Refining a nanobody against a cupin domain

The target is a cupin type-2 domain-containing protein from Alphaproteobacteria.

Target sequence: MIGIAEIAPNVSIGRHTHPGPESGYLIEGGFELLIDGEAPRMLKAGDSYKVPPRTVHDAKTGPEGAKVIATYVVEKGQPIASPAK

Starting nanobody, numbered sequentially along the chain: QVQLVESGGGLVQAGGSLTLSCVASGRTDSLNASGWFRQAPGKEREFVAAIMLSLGSTNYADSVKGRFTISRDDAKNTVYLQMNSLKPEETAVYYCAASDRFVLTPRDDRYDYWGQGTQVTVSS

Predicted structure:
Amino acid sequence: MIGIAEIAPNVSIGRHTHPGPESGYLIEGGFELLIDGEAPRMLKAGDSYKVPPRTVHDAKTGPEGAKVIATYVVEKGQPIASPAK
Amino acid sequence: QVQLVESGGGLVQAGGSLTLSCVASGRTDSLNASGWFRQAPGKEREFVAAIMLSLGSTNYADSVKGRFTISRDDAKNTVYLQMNSLKPEETAVYYCAASDRFVLTPRDDRYDYWGQGTQVTVSS
Repeated sequence: MIGIAEIAPNVSIGRHTHPGPESGYLIEGGFELLIDGEAPRMLKAGDSYKVPPRTVHDAKTGPEGAKVIATYVVEKGQPIASPAK
Repeated sequence: QVQLVESGGGLVQAGGSLTLSCVASGRTDSLNASGWFRQAPGKEREFVAAIMLSLGSTNYADSVKGRFTISRDDAKNTVYLQMNSLKPEETAVYYCAASDRFVLTPRDDRYDYWGQGTQVTVSS
């Protein structure tokens, strides 16, 4: 599954997981990517990223918001994402 | 192919509370975002709140933060707006909106489906 997400400035997506891997590419703006067990990464337009399956992560947009093209490998019938603590 | 119907509007005194509901029908499995906008007479439509249906992530207009809460019940295809500590200037028609896209934005041109609106009147 592939999609484009458009997030307002200064918004937290919230901690969550995906059953399969996520790959993404920032089209516009920027966000801080927070993957549990890794140092925070500041991403900007032109950067790409990956999140392993079932790995808790969050994204917090900066003052420009973010527009991201993202892909998720999920089986039909599985939720794309699940909230996490 | 998606229809949105708001309910729960009415007359309430300043400082009071009201819960709005937005029921979606049709091809609702394609929806990824929903939100609330409002329009007072003679004013432009303004953003109130949005929710990303997959994750439950929310975004609120600064003027309503801490007083309004957007939530959803996926089993009922319903999005709610809990409005507390209402002010007379919040008198408006409140519109439910939805999108097939993953959006958490105050921009109304990002929402493809709209309800008919429900009137909220806050009296002093």

All structures and binding effects described here are computed, and none has been measured.

Adding M52F, S57T and T105S to the binder should make binding weaker. In the starting design, our first baseline, S57 of CDR2 rests against the target's I13 and hydrogen-bonds to its backbone. M52, also in CDR2, grazes target I7, while T105 in CDR3 grazes target E6 and A8. The mutant cannot be placed on the target with confidence, so no single swap can be blamed. The baseline stays.

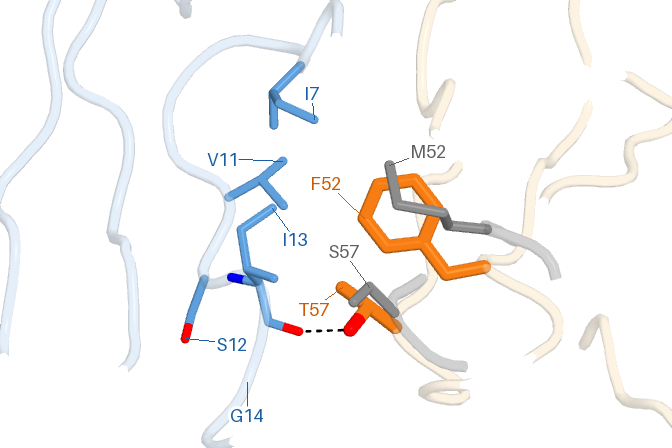
S57T and M52F near target I7 and V11 to G14, with old side chains gray, new ones orange and target residues blue. Only one of the repeated predictions is pictured each time, with dashes for its possible hydrogen bonds; a bond that most other predictions lack is treated as absent in the text.

The predicted outcome of S57T alone is a less stable complex. Threonine keeps serine's hydroxyl but adds a methyl group beside the contact with target I13. The mutant has no dependable pose to inspect, so we can only infer that the methyl is awkward in these particular surroundings. The swap is dropped.

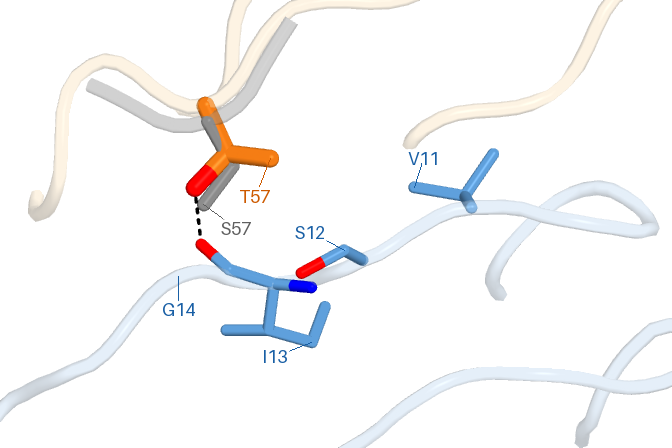
S57T beside target V11, S12, I13 and G14.

If the binder is edited by S54A, R101N and V103L, it is expected to bind more strongly. In CDR3, V103 only brushed target E6, whereas the longer leucine lies against it. R101 had no lasting contact, and N101 just reaches target I4. In CDR2, position 54 trades a faint touch on target A81 for one on P83.

Elsewhere in the binder, M52 settles against target I7, F102 gains a backbone hydrogen bond with target I4, and R107 forms a salt bridge with target E6. CDR3 seems to sit more closely along the target's strand, though the credit cannot be divided among the swaps. This mutant becomes the baseline.

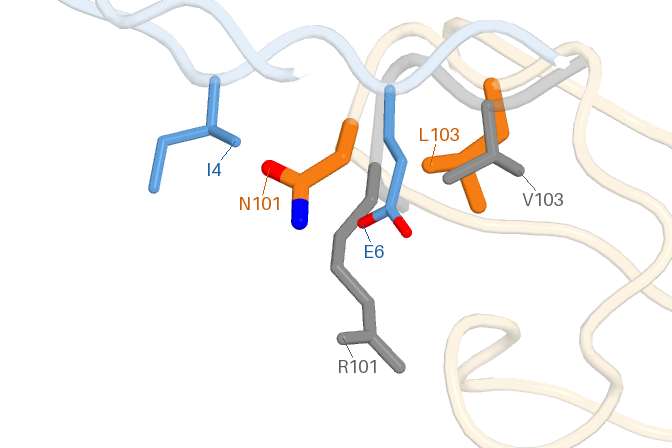
V103L and R101N with target I4 and E6.

Per the model, binding after L104M falls far below the baseline. Binder L104, in CDR3, makes backbone hydrogen bonds with target E6 and A8 while its side chain leans on I7. Methionine is similarly hydrophobic but unbranched and more flexible, and no reliable complex emerges. Hydrophobicity alone appears insufficient here, and L104 stays.

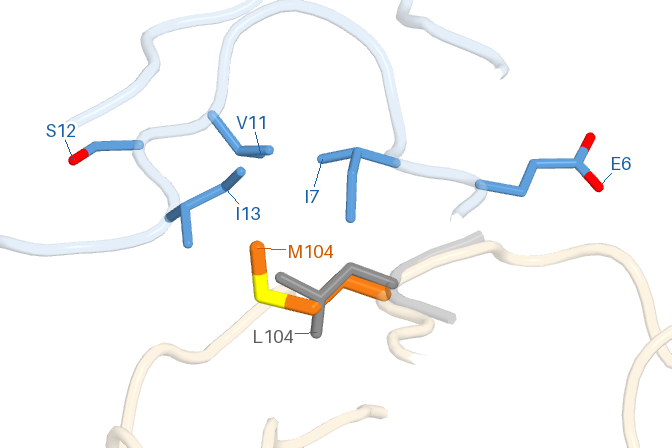
L104M among target E6, I7, V11, S12 and I13.

The L104V mutant's affinity probably sinks far below the baseline. Valine is a carbon shorter than leucine and branches next to the backbone, so it may fail to meet target I7 in the same way. Its placement is too uncertain to check this, and the baseline is unchanged.

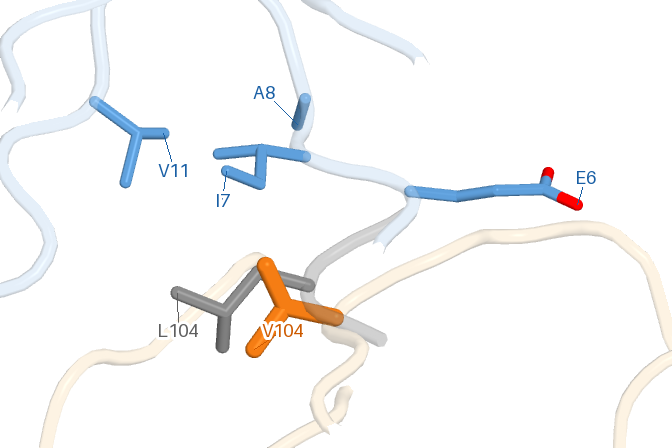
L104V with target E6, I7, A8 and V11.

After F102H, L103V and R110I, the binder is predicted to show a large loss in affinity. All three lie in CDR3. F102 covers target M1 and A5 and pairs its backbone with I4 and E6. Binder L103 and R110 both press on target E6, and R110 also forms a salt bridge with it, although it sits near the like-charged target K67.

The swaps make the ring more polar, shorten the leucine and remove the charge. Any of these could matter, and without a trustworthy pose they cannot be separated. None is kept.

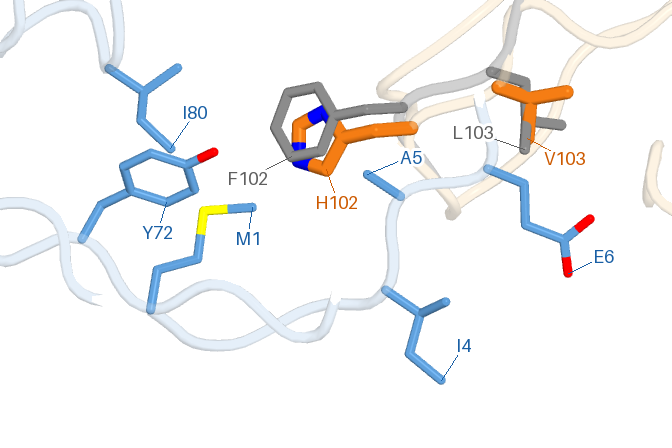
F102H and L103V with target M1, I4, A5, E6, Y72 and I80.

Adding L104G should make binding much weaker. Glycine removes the side chain that meets target I7 and loosens the backbone that bonds to E6 and A8. No convincing pose is found, which suggests that the backbone pairing needs support from the side chain. Leucine remains.

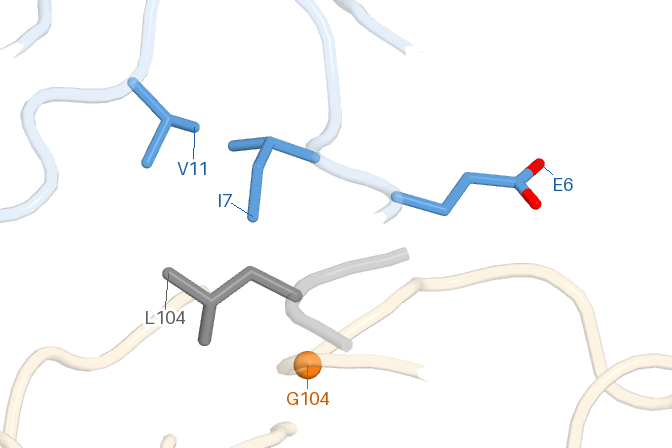
L104G, laid onto the earlier design's pose, with target E6, I7 and V11.

The modelled outcome of A54W with N101W is a complex about as stable as the baseline. Where binder A54 skimmed target P83, tryptophan spreads over H18, I80 and A81. Where binder N101 skimmed target I4, tryptophan lies against I4 and K67. Binder F102 also reaches target G3, but M52 loses its packing against target I7. There is evidently room for large rings, yet more contact brings no clear predicted benefit, and the baseline stands.

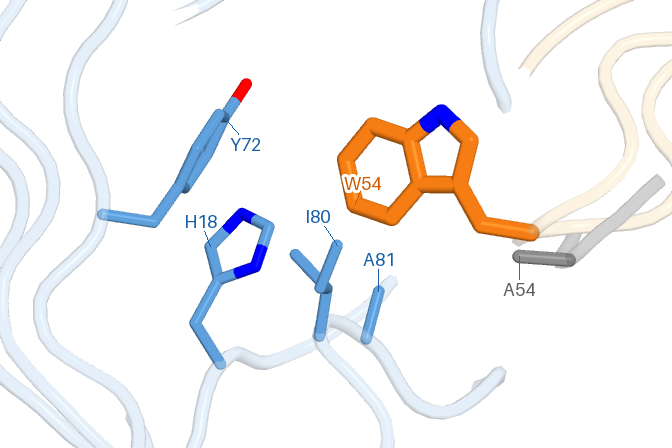
A54W with target H18, Y72, I80 and A81.

If the binder is edited by F102W and L103I, it is expected to bind far less strongly. The first swap enlarges the ring over target M1 and A5, and the second moves a branch toward the backbone beside target E6. Either might disturb the strand pairing, but the mutant's position on the target is unresolved. Both are discarded.

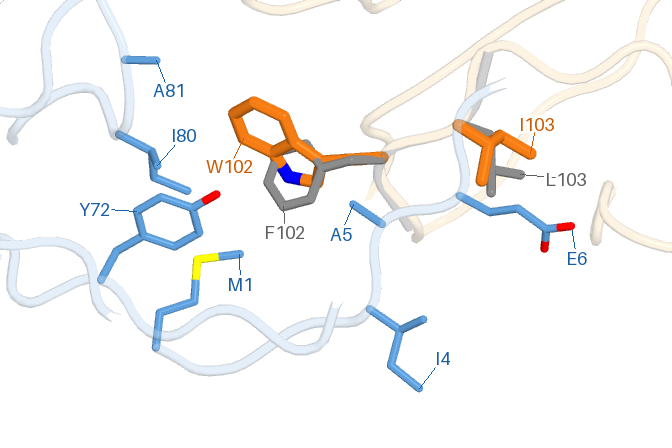
F102W and L103I with target M1, I4, A5, E6, Y72, I80 and A81.

Per the model, binding after M52L and T105I moves upward. Binder T105 made only glancing contact with target E6 and A8. Isoleucine keeps its branched shape, replaces the hydroxyl with hydrocarbon and fits against E6, whose side chain has a nonpolar stem beneath the charge.

Meanwhile, binder M52 lay against target I7 and I13, but L52 only brushes I13, and binder R107 loses its salt bridge with target E6. The contacts make I105 the likelier source of the predicted gain, though it is not tested alone. Both swaps enter the baseline.

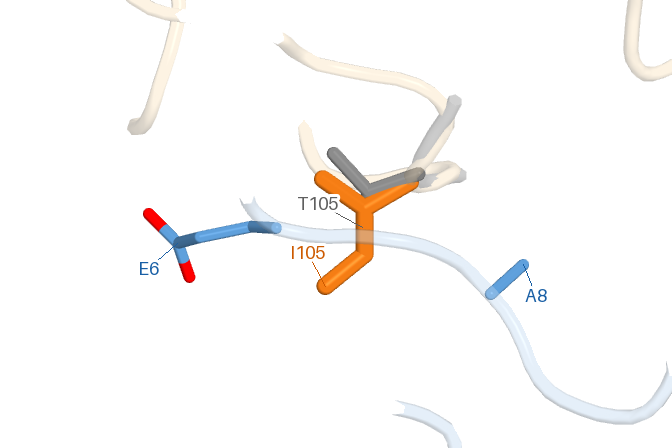
T105I with target E6 and A8.

The L55M mutant's affinity probably rises above the baseline. Binder L55, in CDR2, rested on target H16, A81 and S82. The flexible methionine keeps H16 but turns toward I13 and G14. Binder S57 gains hydrogen bonds to the target backbone at S12 and G14, and N101 gains one at I4, while F102 loses contact with target M1. A closer seating of CDR2 plausibly outweighs that loss, and M55 is carried forward.

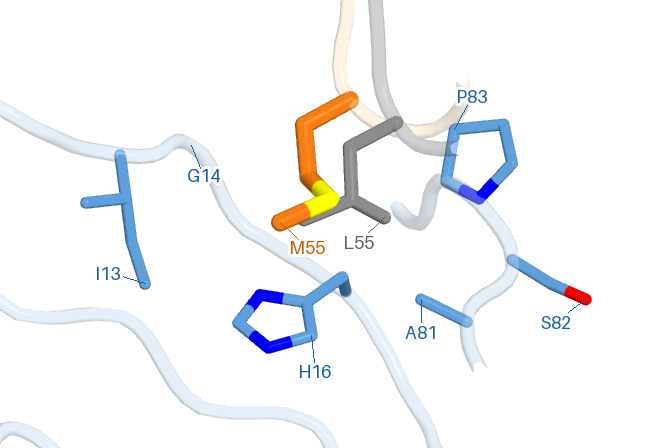
L55M with target I13, G14, H16, A81, S82 and P83.

After I105F, the binder is predicted to show a large loss in affinity. In the current baseline, I105 sits against both E6 and I7 of the target. Phenylalanine keeps only E6, and binder F102 loses its backbone hydrogen bond with target I4. The rigid ring may shift CDR3 enough to fray the pairing a few residues away. I105 stays.

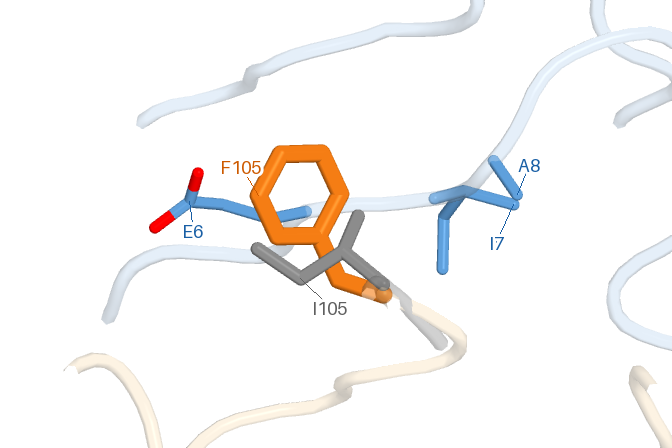
I105F with target E6, I7 and A8.

Adding S57I and L104D should make binding much weaker. Binder S57 now hydrogen-bonds to the target backbone at S12, I13 and G14, and isoleucine has no hydroxyl to offer. Aspartate at 104 would put a negative charge by the hydrophobic target I7, close to the acidic E6. Both are plausible liabilities, but no firm pose is available, and neither swap is retained.

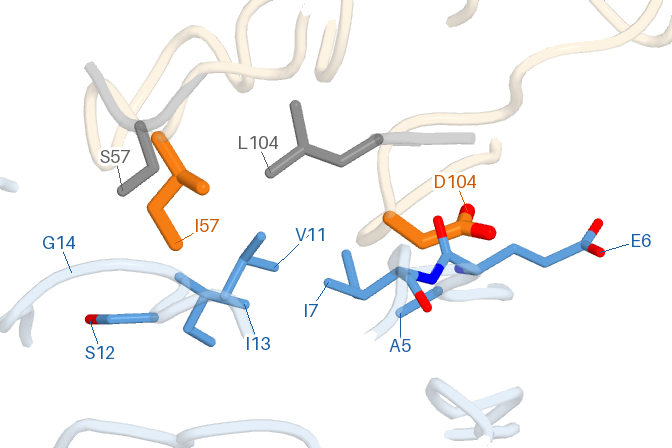
S57I and L104D, laid onto the earlier design's pose, with target A5 to I7 and V11 to G14.

The predicted outcome of A33S, M55L and S57T together is a more stable complex. Binder position 33, in CDR1, makes no sustained contact before or after. Leucine at 55 leaves target I13 and G14 and lies across H16, A81, S82 and P83. T57 keeps the packing and backbone hydrogen bond at target I13, but not the bonds to S12 and G14. Binder L52 loses its packing against target I13, and binder A54 and F102 lose target A81.

These contacts do not readily explain the improvement. S57T was unfavorable alone in the starting design, and M55L undoes a favorable swap, so their effects probably depend on the surrounding residues. All three enter the baseline.

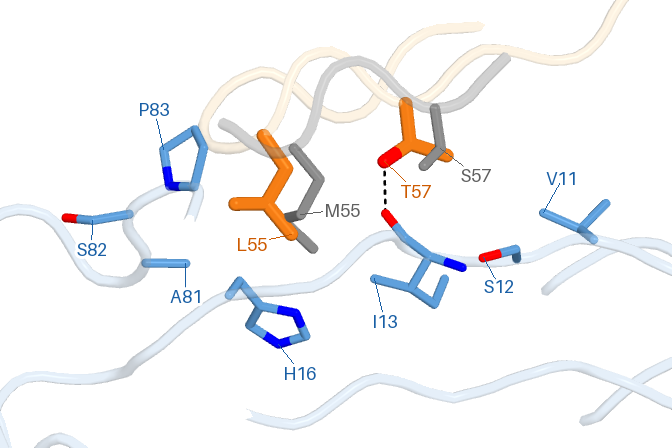
M55L and S57T with target V11, S12, I13, H16, A81, S82 and P83.

If the binder is edited by L104Y, it is expected to bind far less strongly. Tyrosine puts a broad ring and a hydroxyl where leucine met target I7, and the complex can no longer be modelled reliably. Since smaller residues also fare badly, the site seems to select for shape. The baseline holds.

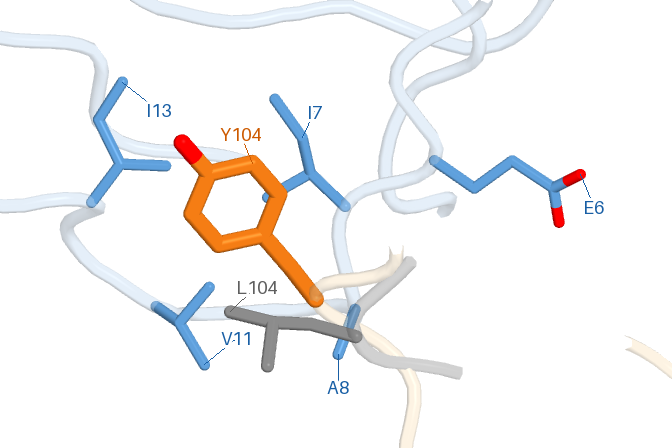
L104Y with target E6, I7, A8, V11 and I13.

Per the model, binding after L52F, T57S and L103V moves sharply downward. Binder L52 only grazed target I13, whereas F52 fits against I7 and I13. S57 keeps threonine's contacts with target I13. V103, however, retains just a light touch on target E6. Binder L55 also slips off target S82 and P83, and N101 stops packing against target I4. The new ring may gain its contacts at its neighbors' expense, or the shorter valine may be responsible. The mutant is set aside.

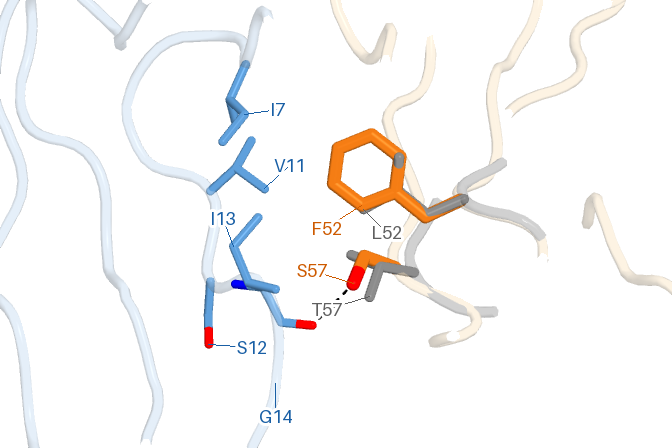
T57S and L52F with target I7 and V11 to G14.

The L104R mutant's affinity probably sinks far below the baseline. Arginine might seem a good partner for target E6, but position 104 meets E6 through its backbone, and its side chain contacts the nonpolar I7. A long, charged group presumably fits poorly there. No credible pose results, and L104 stays.

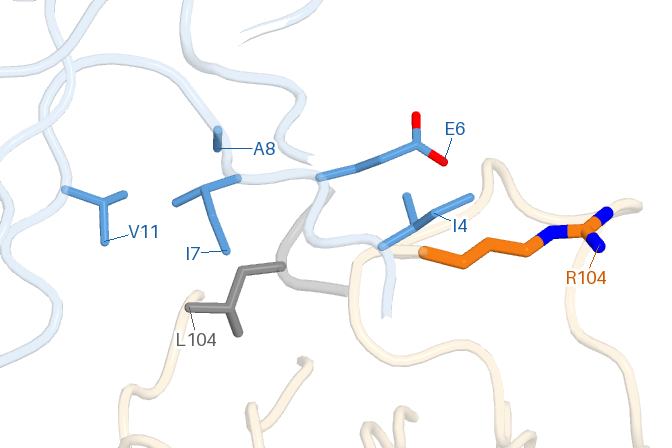
L104R, laid onto the earlier design's pose, with target I4, E6, I7, A8 and V11.

After L52G, L55N and L104I, the binder is predicted to show a large loss in affinity. Glycine removes a side chain near target I13, asparagine puts a polar group on the target's H16 and A81 to P83 patch, and isoleucine moves the branch beside target I7. The pose is again indeterminate. Earlier results make position 104 a suspect, but its share is unknown, and the baseline is retained.

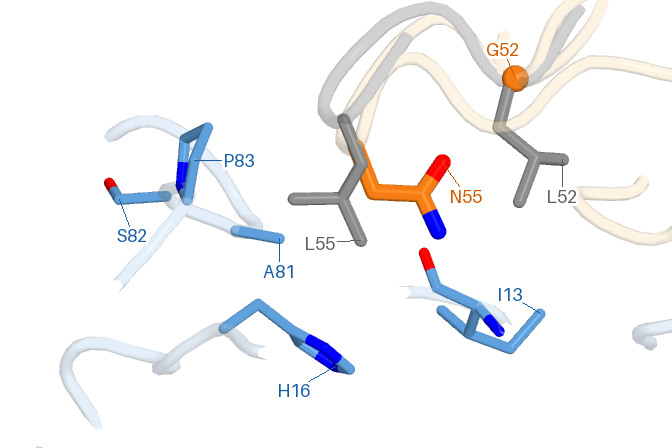
L55N and L52G, laid onto the earlier design's pose, with target I13, H16, A81, S82 and P83.

The best design overall carries A33S, M52L, S54A, S57T, R101N, V103L and T105I. It has a confidently modelled interface and is predicted to bind far better than the starting nanobody.

Final sequence: QVQLVESGGGLVQAGGSLTLSCVASGRTDSLNSSGWFRQAPGKEREFVAAILLALGTTNYADSVKGRFTISRDDAKNTVYLQMNSLKPEETAVYYCAASDNFLLIPRDDRYDYWGQGTQVTVSS

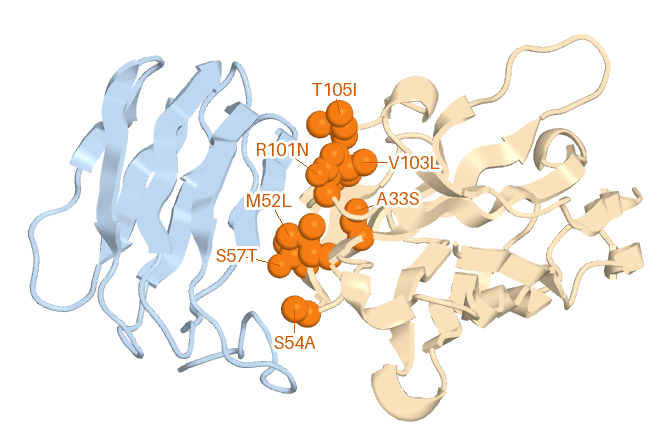
The final complex, with the target pale blue, the binder pale orange and side chains that differ from the start as orange spheres.

The predictions favor a CDR3 that pairs its backbone with target I4, E6 and A8 through binder positions 102 and 104. Leucine at 104, against target I7, is the clearest preference, since every replacement tried alone is strongly unfavorable. Phenylalanine at 102 covers target M1, A5, Y72 and I80, although its alternatives were tried only in combination. Around target E6, the favored binder has aliphatic side chains, L103 and I105, and a salt bridge from R110, while its N101 rests on target I4.

In CDR2, the predictions favor a medium-sized hydrophobic residue at 55 against target H16, and a small hydroxyl-bearing residue at 57 that bonds to the backbone of target I13. Leucine or methionine at 55, and serine or threonine at 57, can each serve depending on context. The things to avoid are changing L104, putting phenylalanine at 105 and, less certainly, shortening 103 or enlarging 52. Bulk added together at 54 and 101 is tolerated but brings no clear predicted gain.